Target: the DUF7689 domain-containing protein from Burkholderia.

Target sequence: MTFSDDEHRAVKGLFPSLADDTFKITSPRTHDYNCIAWAAGDQGNWWWPDGMNYWPDGLPLDDSIDNFVKAFEGLGYERCDSSGLEDGYEKVVIYAESSRTKHMARQLDDGCWTSKLGNLYDIRHGQPTDVDGQHYGKSQVFLRRPKANGA

Starting minibinder sequence: MSSFSDRYTDLDLIKILLILEGRNPYFLTPEDRRMLREIKQYARENGMTTKEALKEIIDDLLN

Folding the sequences together gives this model.
Amino acid sequence: MTFSDDEHRAVKGLFPSLADDTFKITSPRTHDYNCIAWAAGDQGNWWWPDGMNYWPDGLPLDDSIDNFVKAFEGLGYERCDSSGLEDGYEKVVIYAESSRTKHMARQLDDGCWTSKLGNLYDIRHGQPTDVDGQHYGKSQVFLRRPKANGA
Amino acid sequence: MSSFSDRYTDLDLIKILLILEGRNPYFLTPEDRRMLREIKQYARENGMTTKEALKEIIDDLLN
Repeated sequence: MTFSDDEHRAVKGLFPSLADDTFKITSPRTHDYNCIAWAAGDQGNWWWPDGMNYWPDGLPLDDSIDNFVKAFEGLGYERCDSSGLEDGYEKVVIYAESSRTKHMARQLDDGCWTSKLGNLYDIRHGQPTDVDGQHYGKSQVFLRRPKANGA
Repeated sequence: MSSFSDRYTDLDLIKILLILEGRNPYFLTPEDRRMLREIKQYARENGMTTKEALKEIIDDLLN
């Protein structure tokens, strides 16, 4: 799928740390799922702890970092120390501002990352910090789980 | 990143918004002009600048 130079420049305008050699728009715009669902591998729902979107049963309805950690622990994730590739594992990262979760990204097989930009595109980006800033706060909590197909 | 708002004019933000909405930033249709009027009206009603309203709309798209 090919996207115009205008679209790439617009996204780089929102996230100036995106690097030309790794940044790519990788989907059409869609409202079908948000960044949290995308990180969880769900392309059919929005996830948010607001009482209106999907959120795992038994977890609180707040945007604390710990709540998002617990949601992903329920998917088999555990906290880890870094964004680096680890054989046999897949990773996600939580972005936050003032201890409030703003975004999540998912690691790709080559060590790059993918983010869903809300109601817009999926993108590929080289590292978690490429989308740090005003919109999503700071990438700060990493989680990993064993890949299901690596066995 | 802290300078996002400082580096963009209203026109720059309008072009970004049109691109992100899948519209032509170089040739405004009547629908585009109505949308821009509605954004300006929203800004006035809420005591904010047009730039501030545009940033809110872009943030809504991202979240």

All structures and binding effects described here were computed rather than measured.

## Variant 1: Y26W and L61I

What Y26W and L61I did was sharply reduce predicted binding relative to the starting design. The binder's loop residue Tyr26 had hydrogen-bonded to target Asp6, which tryptophan only grazed. In binder helix 3, Ile61 kept leucine's backbone hydrogen bond to target Asn119 and its packing against Leu120. Either the bulkier ring or isoleucine's branching near the backbone may have fitted poorly. Neither was kept.

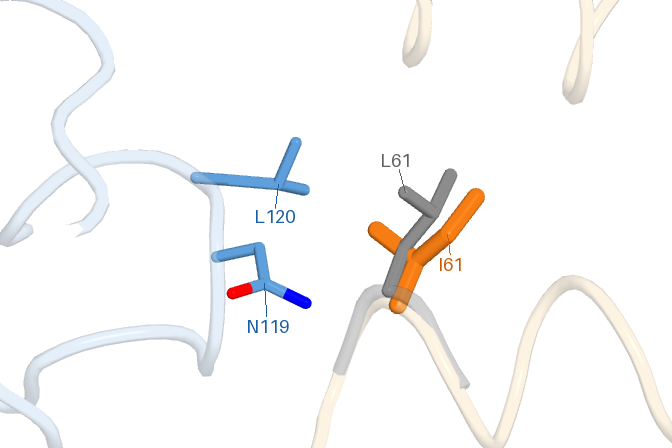
L61I beside target Asn119 and Leu120, with the old side chain gray, the new one orange and target residues blue. The close-ups each come from a single predicted structure, whose polar contacts are dashed; the text counts only contacts that most of the models share.

## Variant 2: L61A

Per the model, L61A probably impaired recognition of the target. Alanine still bonded through its backbone to target Asn119 and touched Leu120, but a methyl group presumably buried less nonpolar surface than leucine had. Leu61 stayed.

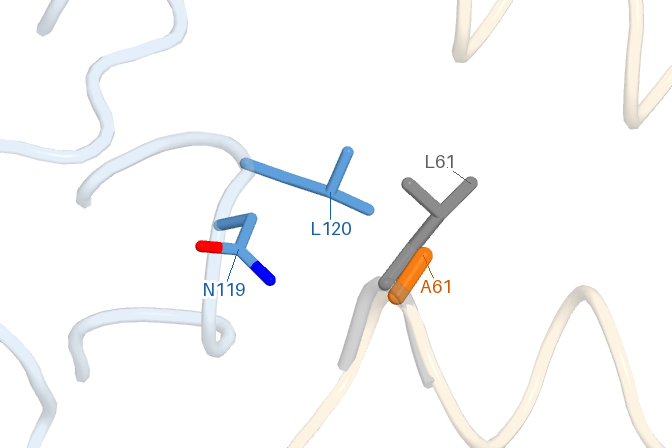
L61A beside target Asn119 and Leu120.

## Variant 3: Y26H and D60R

Computationally, the binder carrying Y26H and D60R bound comparably to the running best. His26 preserved the hydrogen bond to target Asp6 without tyrosine's packing, while Arg60 in helix 3 lost a backbone hydrogen bond to target Asn119. Both lost contacts appeared dispensable, but the pair was not adopted.

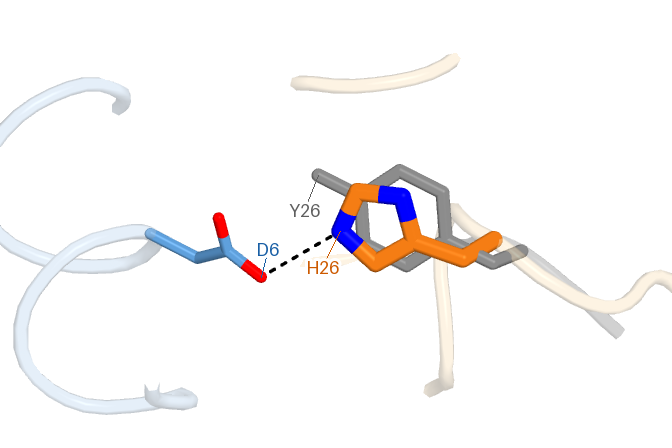
Y26H beside target Asp6.

## Variant 4: G22Y and D59H

Predicted binding after G22Y and D59H: reduced. His59 in helix 3 lost aspartate's hydrogen bond to target His135. Tyr22 replaced a loop glycine near target Arg29 and found no lasting partner. The binder shifted, and its Phe4 came away from target Gly13 and Leu14. The lost bond or a less flexible loop could have been responsible, and both substitutions were dropped.

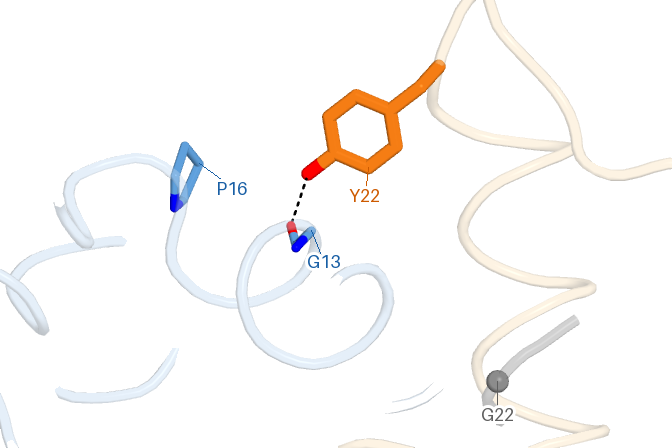
G22Y with target Gly13 and Pro16, the old binder overlaid on the new pose.

## Variant 5: N63H

Adding N63H was predicted to make binding tighter. The binder's terminal asparagine had only brushed the target. Histidine hydrogen-bonded to the backbone of target His135 and rested against His135 and Tyr136, suggesting that a polar ring suited this aromatic patch. This became the running best.

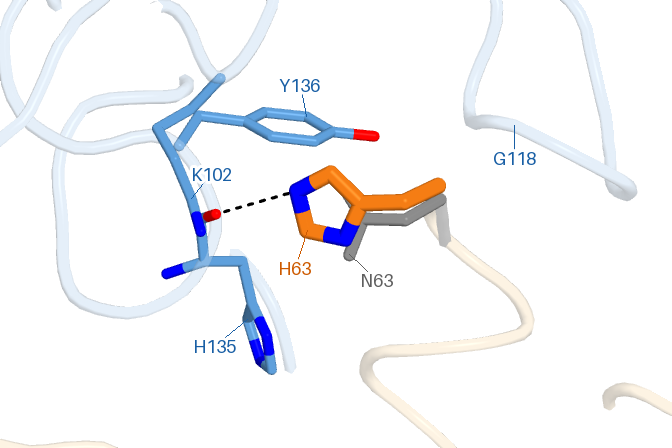
N63H among target Lys102, Gly118, His135 and Tyr136.

## Variant 6: Y8F and E21S

Y8F and E21S basically left modelled binding as it was. Loop residue 8 lay against target Gly13 with or without its hydroxyl, and Ser21 in helix 1, like glutamate, hardly engaged target Arg29. The binder's Ile19 lost contact with target Ala10, and Leu20 its backbone bond to Arg29, at no evident net cost. The pair was not retained.

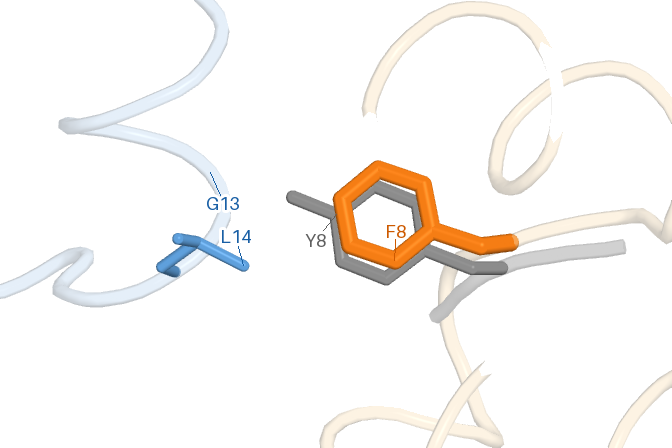
Y8F beside target Gly13 and Leu14.

## Variant 7: E21L and K55D

Per the model, E21L with K55D probably enhanced recognition of the target. In helix 3, Lys55 had lacked a stable partner, whereas the shorter, acidic Asp55 hydrogen-bonded to target Gln134. Leu21 remained at the fringe of target Arg29, and some packing elsewhere was lost. The new bond was a possible explanation, though the substitutions were not separated here. Both entered the running best.

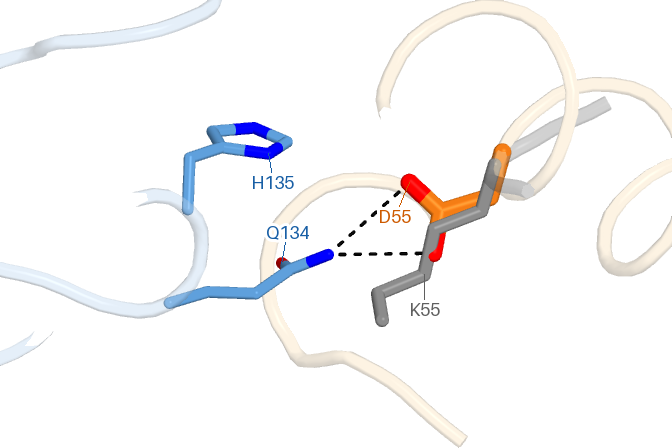
K55D beside target Gln134 and His135.

## Variant 8: L62Q

Computationally, the binder carrying L62Q bound far less favorably than the running best. Leu62 in helix 3 had nestled among target Leu14, Phe15, His135 and Tyr136, with backbone hydrogen bonds to Gly118 and Tyr136. With glutamine, the binder could not be placed reliably, plausibly because burying an amide in this largely nonpolar pocket was costly. Leu62 stayed.

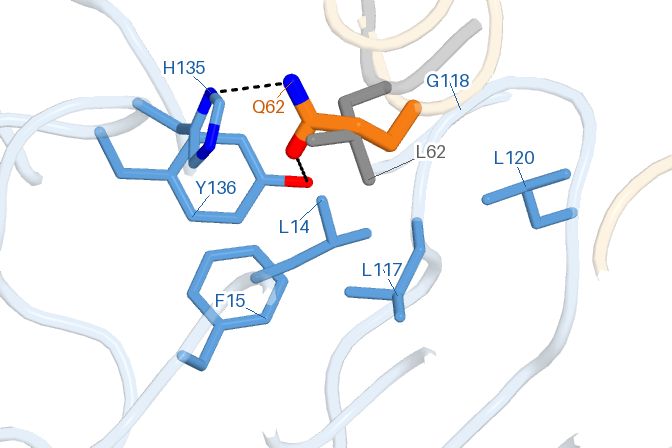
L62Q among target Leu14, Phe15, Leu117, Gly118, Leu120, His135 and Tyr136.

## Variant 9: F4H and L62W

Predicted binding after F4H and L62W: greatly reduced, with no dependable bound arrangement. The binder's loop residue Phe4 had covered target Gly13, Leu14 and His135, and histidine was more polar. Tryptophan may have been too large for the pocket that held Leu62, although its effect was not isolated. Both were discarded.

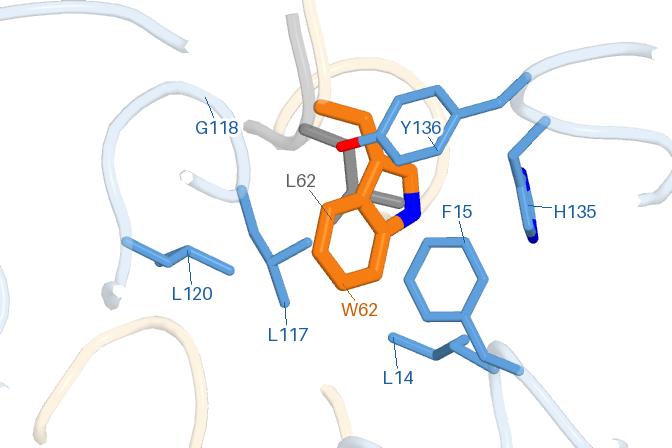
L62W among target Leu14, Phe15, Leu117, Gly118, Leu120, His135 and Tyr136.

## Variant 10: D32E and M35Y

Adding D32E and M35Y made computed binding much weaker. Neither helix 2 position held a steady contact with the target, before or after, so direct contacts did not explain this. The binder's Phe4 lost its hold on target Gly13, Leu14 and Gln134, perhaps through a change in the binder's own packing. The pair was dropped.

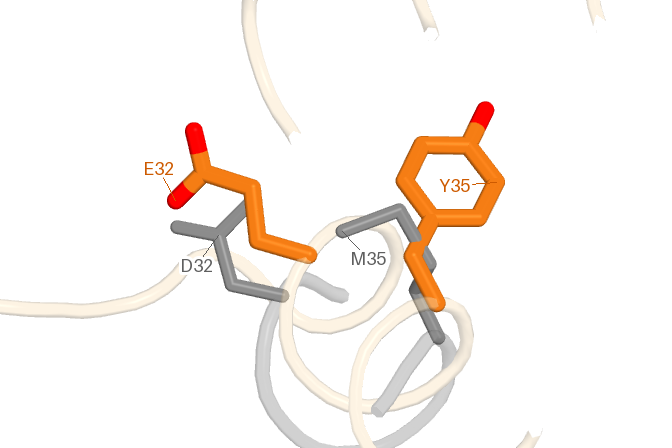
D32E and M35Y, with the old binder overlaid on the new pose and no target residue near enough to draw.

## Variant 11: L21N and L61F

What L21N and L61F did was cut predicted binding severely. Asn21 lost leucine's faint contact with target Arg29, while Phe61 still met target Asn119 and Leu120. The binder's Phe4 moved from target Gly13 and Leu14 to Pro16. A bulky ring at 61, or asparagine's poor helix propensity, may have disturbed the fit. Neither was kept.

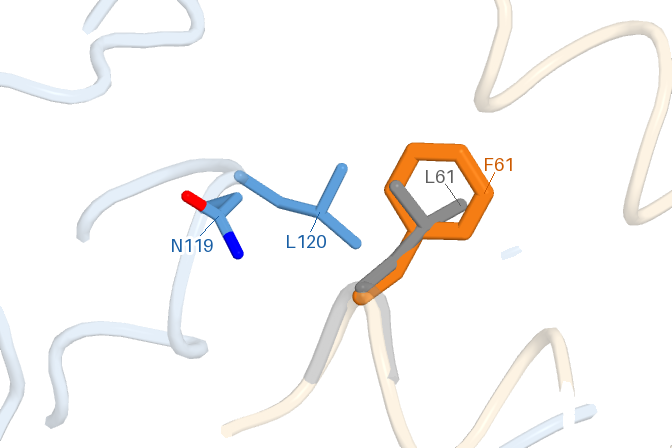
L61F beside target Asn119 and Leu120.

## Variant 12: Y26H

Per the model, Y26H alone probably left recognition of the target intact. This time histidine only skimmed target Asp6, so tyrosine's hydrogen bond apparently contributed little. The running best kept Tyr26.

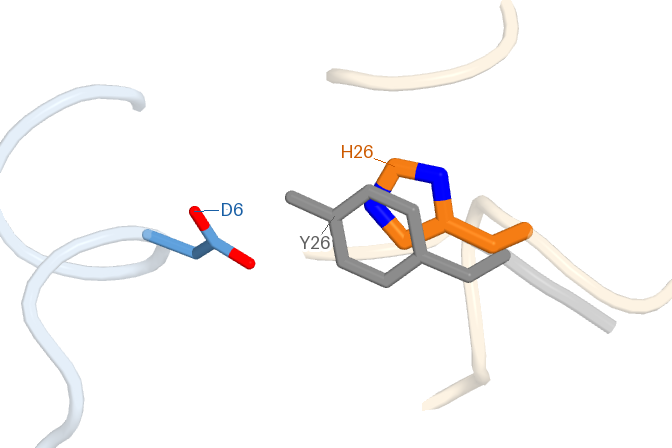
Y26H beside target Asp6.

## Variant 13: R7E and I19L

Computationally, the binder carrying R7E and I19L bound far worse than the running best. Its loop residue Arg7 had hydrogen-bonded to the backbone of target Gly13; glutamate, unable to donate such a bond, disengaged. In helix 1, Leu19 still leaned on target Asp6 but lost isoleucine's contact with Glu7. The pair was rejected.

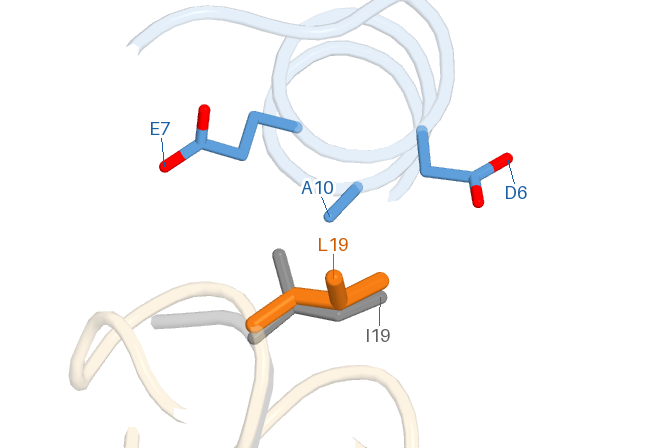
I19L beside target Asp6, Glu7 and Ala10.

## Variant 14: R7E and I19M

Modelled binding after R7E and I19M: greatly reduced. The flexible Met19 reached target Asp6 and Ala10 but lost Glu7 and the backbone bond to Arg29. The binder's Glu7 again had no partner. The shared charge reversal was the simplest suspect, though both variants also removed Ile19. Arg7 and Ile19 stayed.

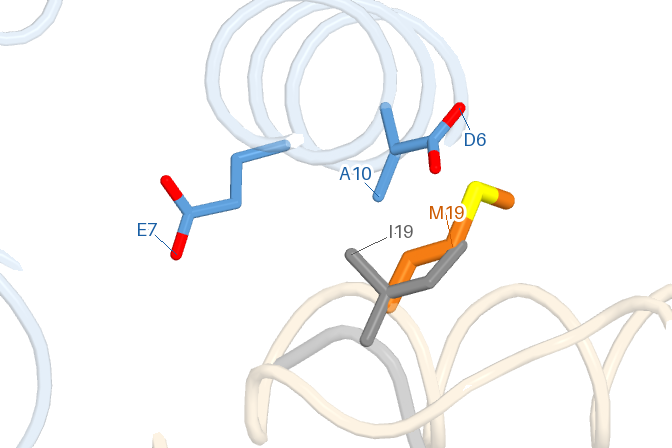
I19M beside target Asp6, Glu7 and Ala10.

## Variant 15: D55G

Adding D55G made little difference to predicted binding. Glycine gave up the hydrogen bond to target Gln134, while the binder's Tyr8 gained one to the backbone of target Gly13. Either that compensated, or Asp55's bond mattered less than variant 7 had suggested. Asp55 was retained.

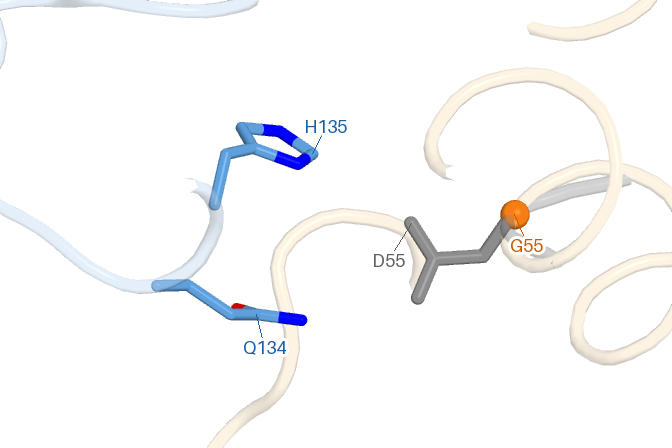
D55G beside target Gln134 and His135.

## Variant 16: L20F and G22Q

L20F and G22Q together lowered modelled binding. In helix 1, Phe20 kept leucine's contacts with target Leu14 and Leu120 and added Ala10, Val11 and Tyr121. Gln22 hydrogen-bonded to target Arg29, although the binder's Ile19 lost its backbone bond there. The broader contact did not explain the decline; crowding or the loss of glycine's flexibility might have. Neither was kept.

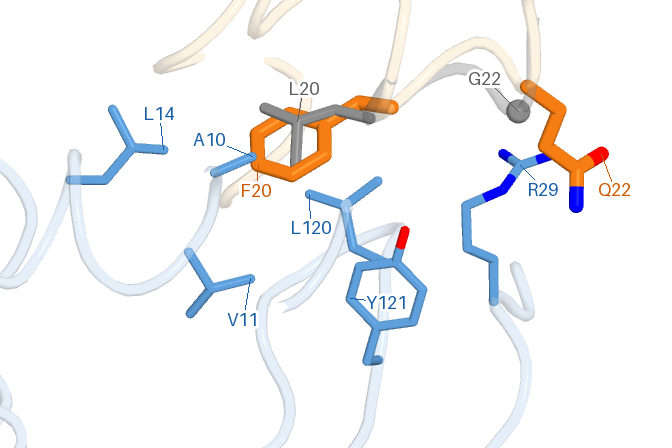
L20F and G22Q among target Ala10, Val11, Leu14, Arg29, Leu120 and Tyr121.

## Variant 17: Y26D and L61F

Per the model, Y26D with L61F probably impaired recognition severely. Asp26 lost tyrosine's bond to target Asp6, possibly repelled by its like charge. Phe61 still met target Asn119 and Leu120, but with less hydrogen bonding to Asn119, and the binder's Leu20 left target Leu14. As in variant 11, a ring at 61 was suspect without being isolated. The pair was dropped.

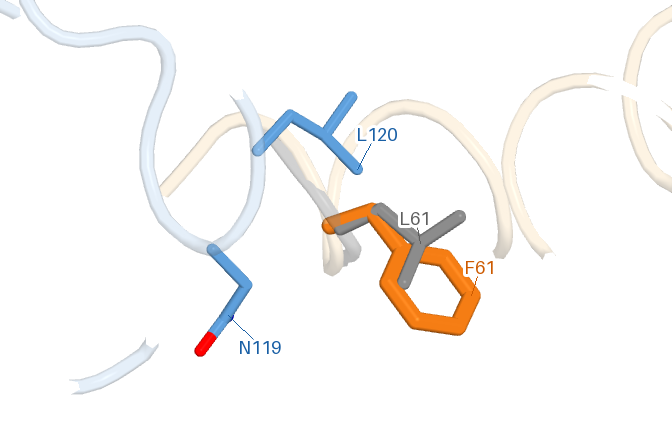
L61F beside target Asn119 and Leu120.

## Variant 18: L20V and H63M

Computationally, the binder carrying L20V and H63M bound less favorably than the running best. The shorter Val20 still touched target Leu120 but no longer reached Leu14. Met63 lay against target Lys102, abandoning histidine's contacts with His135 and Tyr136. Either loss could have mattered, and neither substitution was adopted.

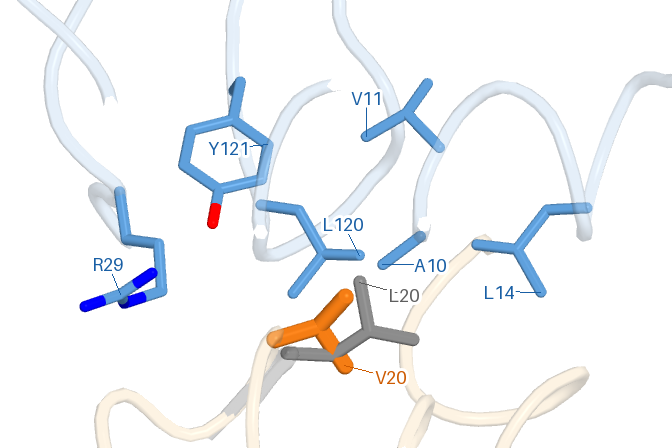
L20V among target Ala10, Val11, Leu14, Arg29, Leu120 and Tyr121.

## Variant 19: S3R and Y8F

Predicted binding after S3R and Y8F: improved. In the binder's N-terminal loop, the long Arg3 side chain lay against target Gln134, which serine had scarcely reached, and Phe8 settled onto target Gly13. The binder's Arg7 also gained contact with target Pro16, and Leu62 with target Leu117. Y8F had belonged to a neutral pair earlier, hinting at a role for Arg3 without proving one. Both were carried forward.

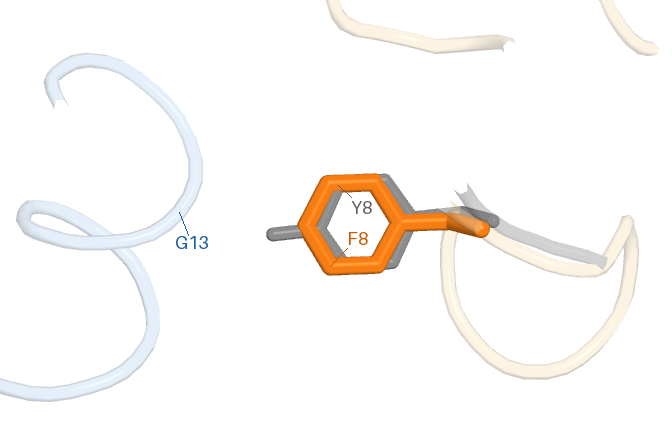
Y8F beside target Gly13.

## Overall best design

Variant 19 was the overall best, carrying S3R, Y8F, E21L, K55D and N63H. Its predicted binding was far better than the starting design's, and its interface was modelled with confidence.

Final sequence: MSRFSDRFTDLDLIKILLILLGRNPYFLTPEDRRMLREIKQYARENGMTTKEALDEIIDDLLH

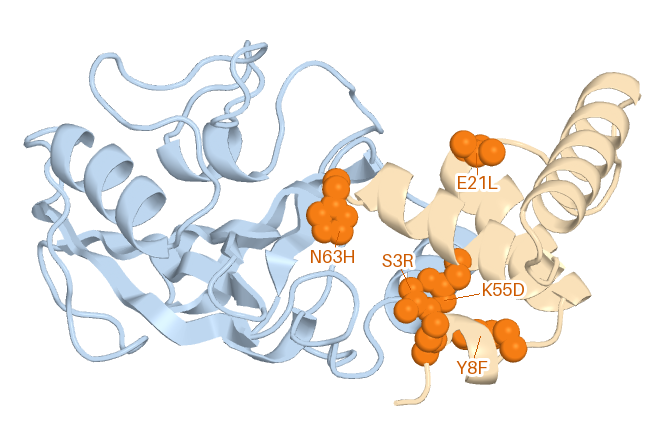
The final complex, with the target pale blue, the binder pale orange and side chains that differ from the start as orange spheres.

## What the target wants from a binder

The predictions favored a C-terminal anchor: Leu62 in the pocket formed by target Leu14, Phe15, Leu117, His135 and Tyr136, flanked by Leu61 against target Asn119 and Leu120 and by His63 against target His135 and Tyr136. Nearby, Asp59 supplied a hydrogen bond to target His135.

They also favored medium aliphatic side chains in helix 1, with Ile19 against target Asp6, Glu7 and Ala10, and Leu20 bridging target Leu14 and Leu120. The preferred N-terminal loop combined arginines at 3 and 7 with phenylalanines at 4 and 8, covering target Gly13, Leu14, Pro16 and Gln134. Binder position 26 tolerated histidine, and 55 tolerated glycine.

The clearest things to avoid were polar glutamine at 62 and small alanine at 61. Paired substitutions also argued, less directly, against aromatic bulk at 20, 61 or 62, an acid at 7, and replacing Gly22. Added contacts did not guarantee better predicted binding, and changes in helix 2, away from the interface, were not necessarily harmless.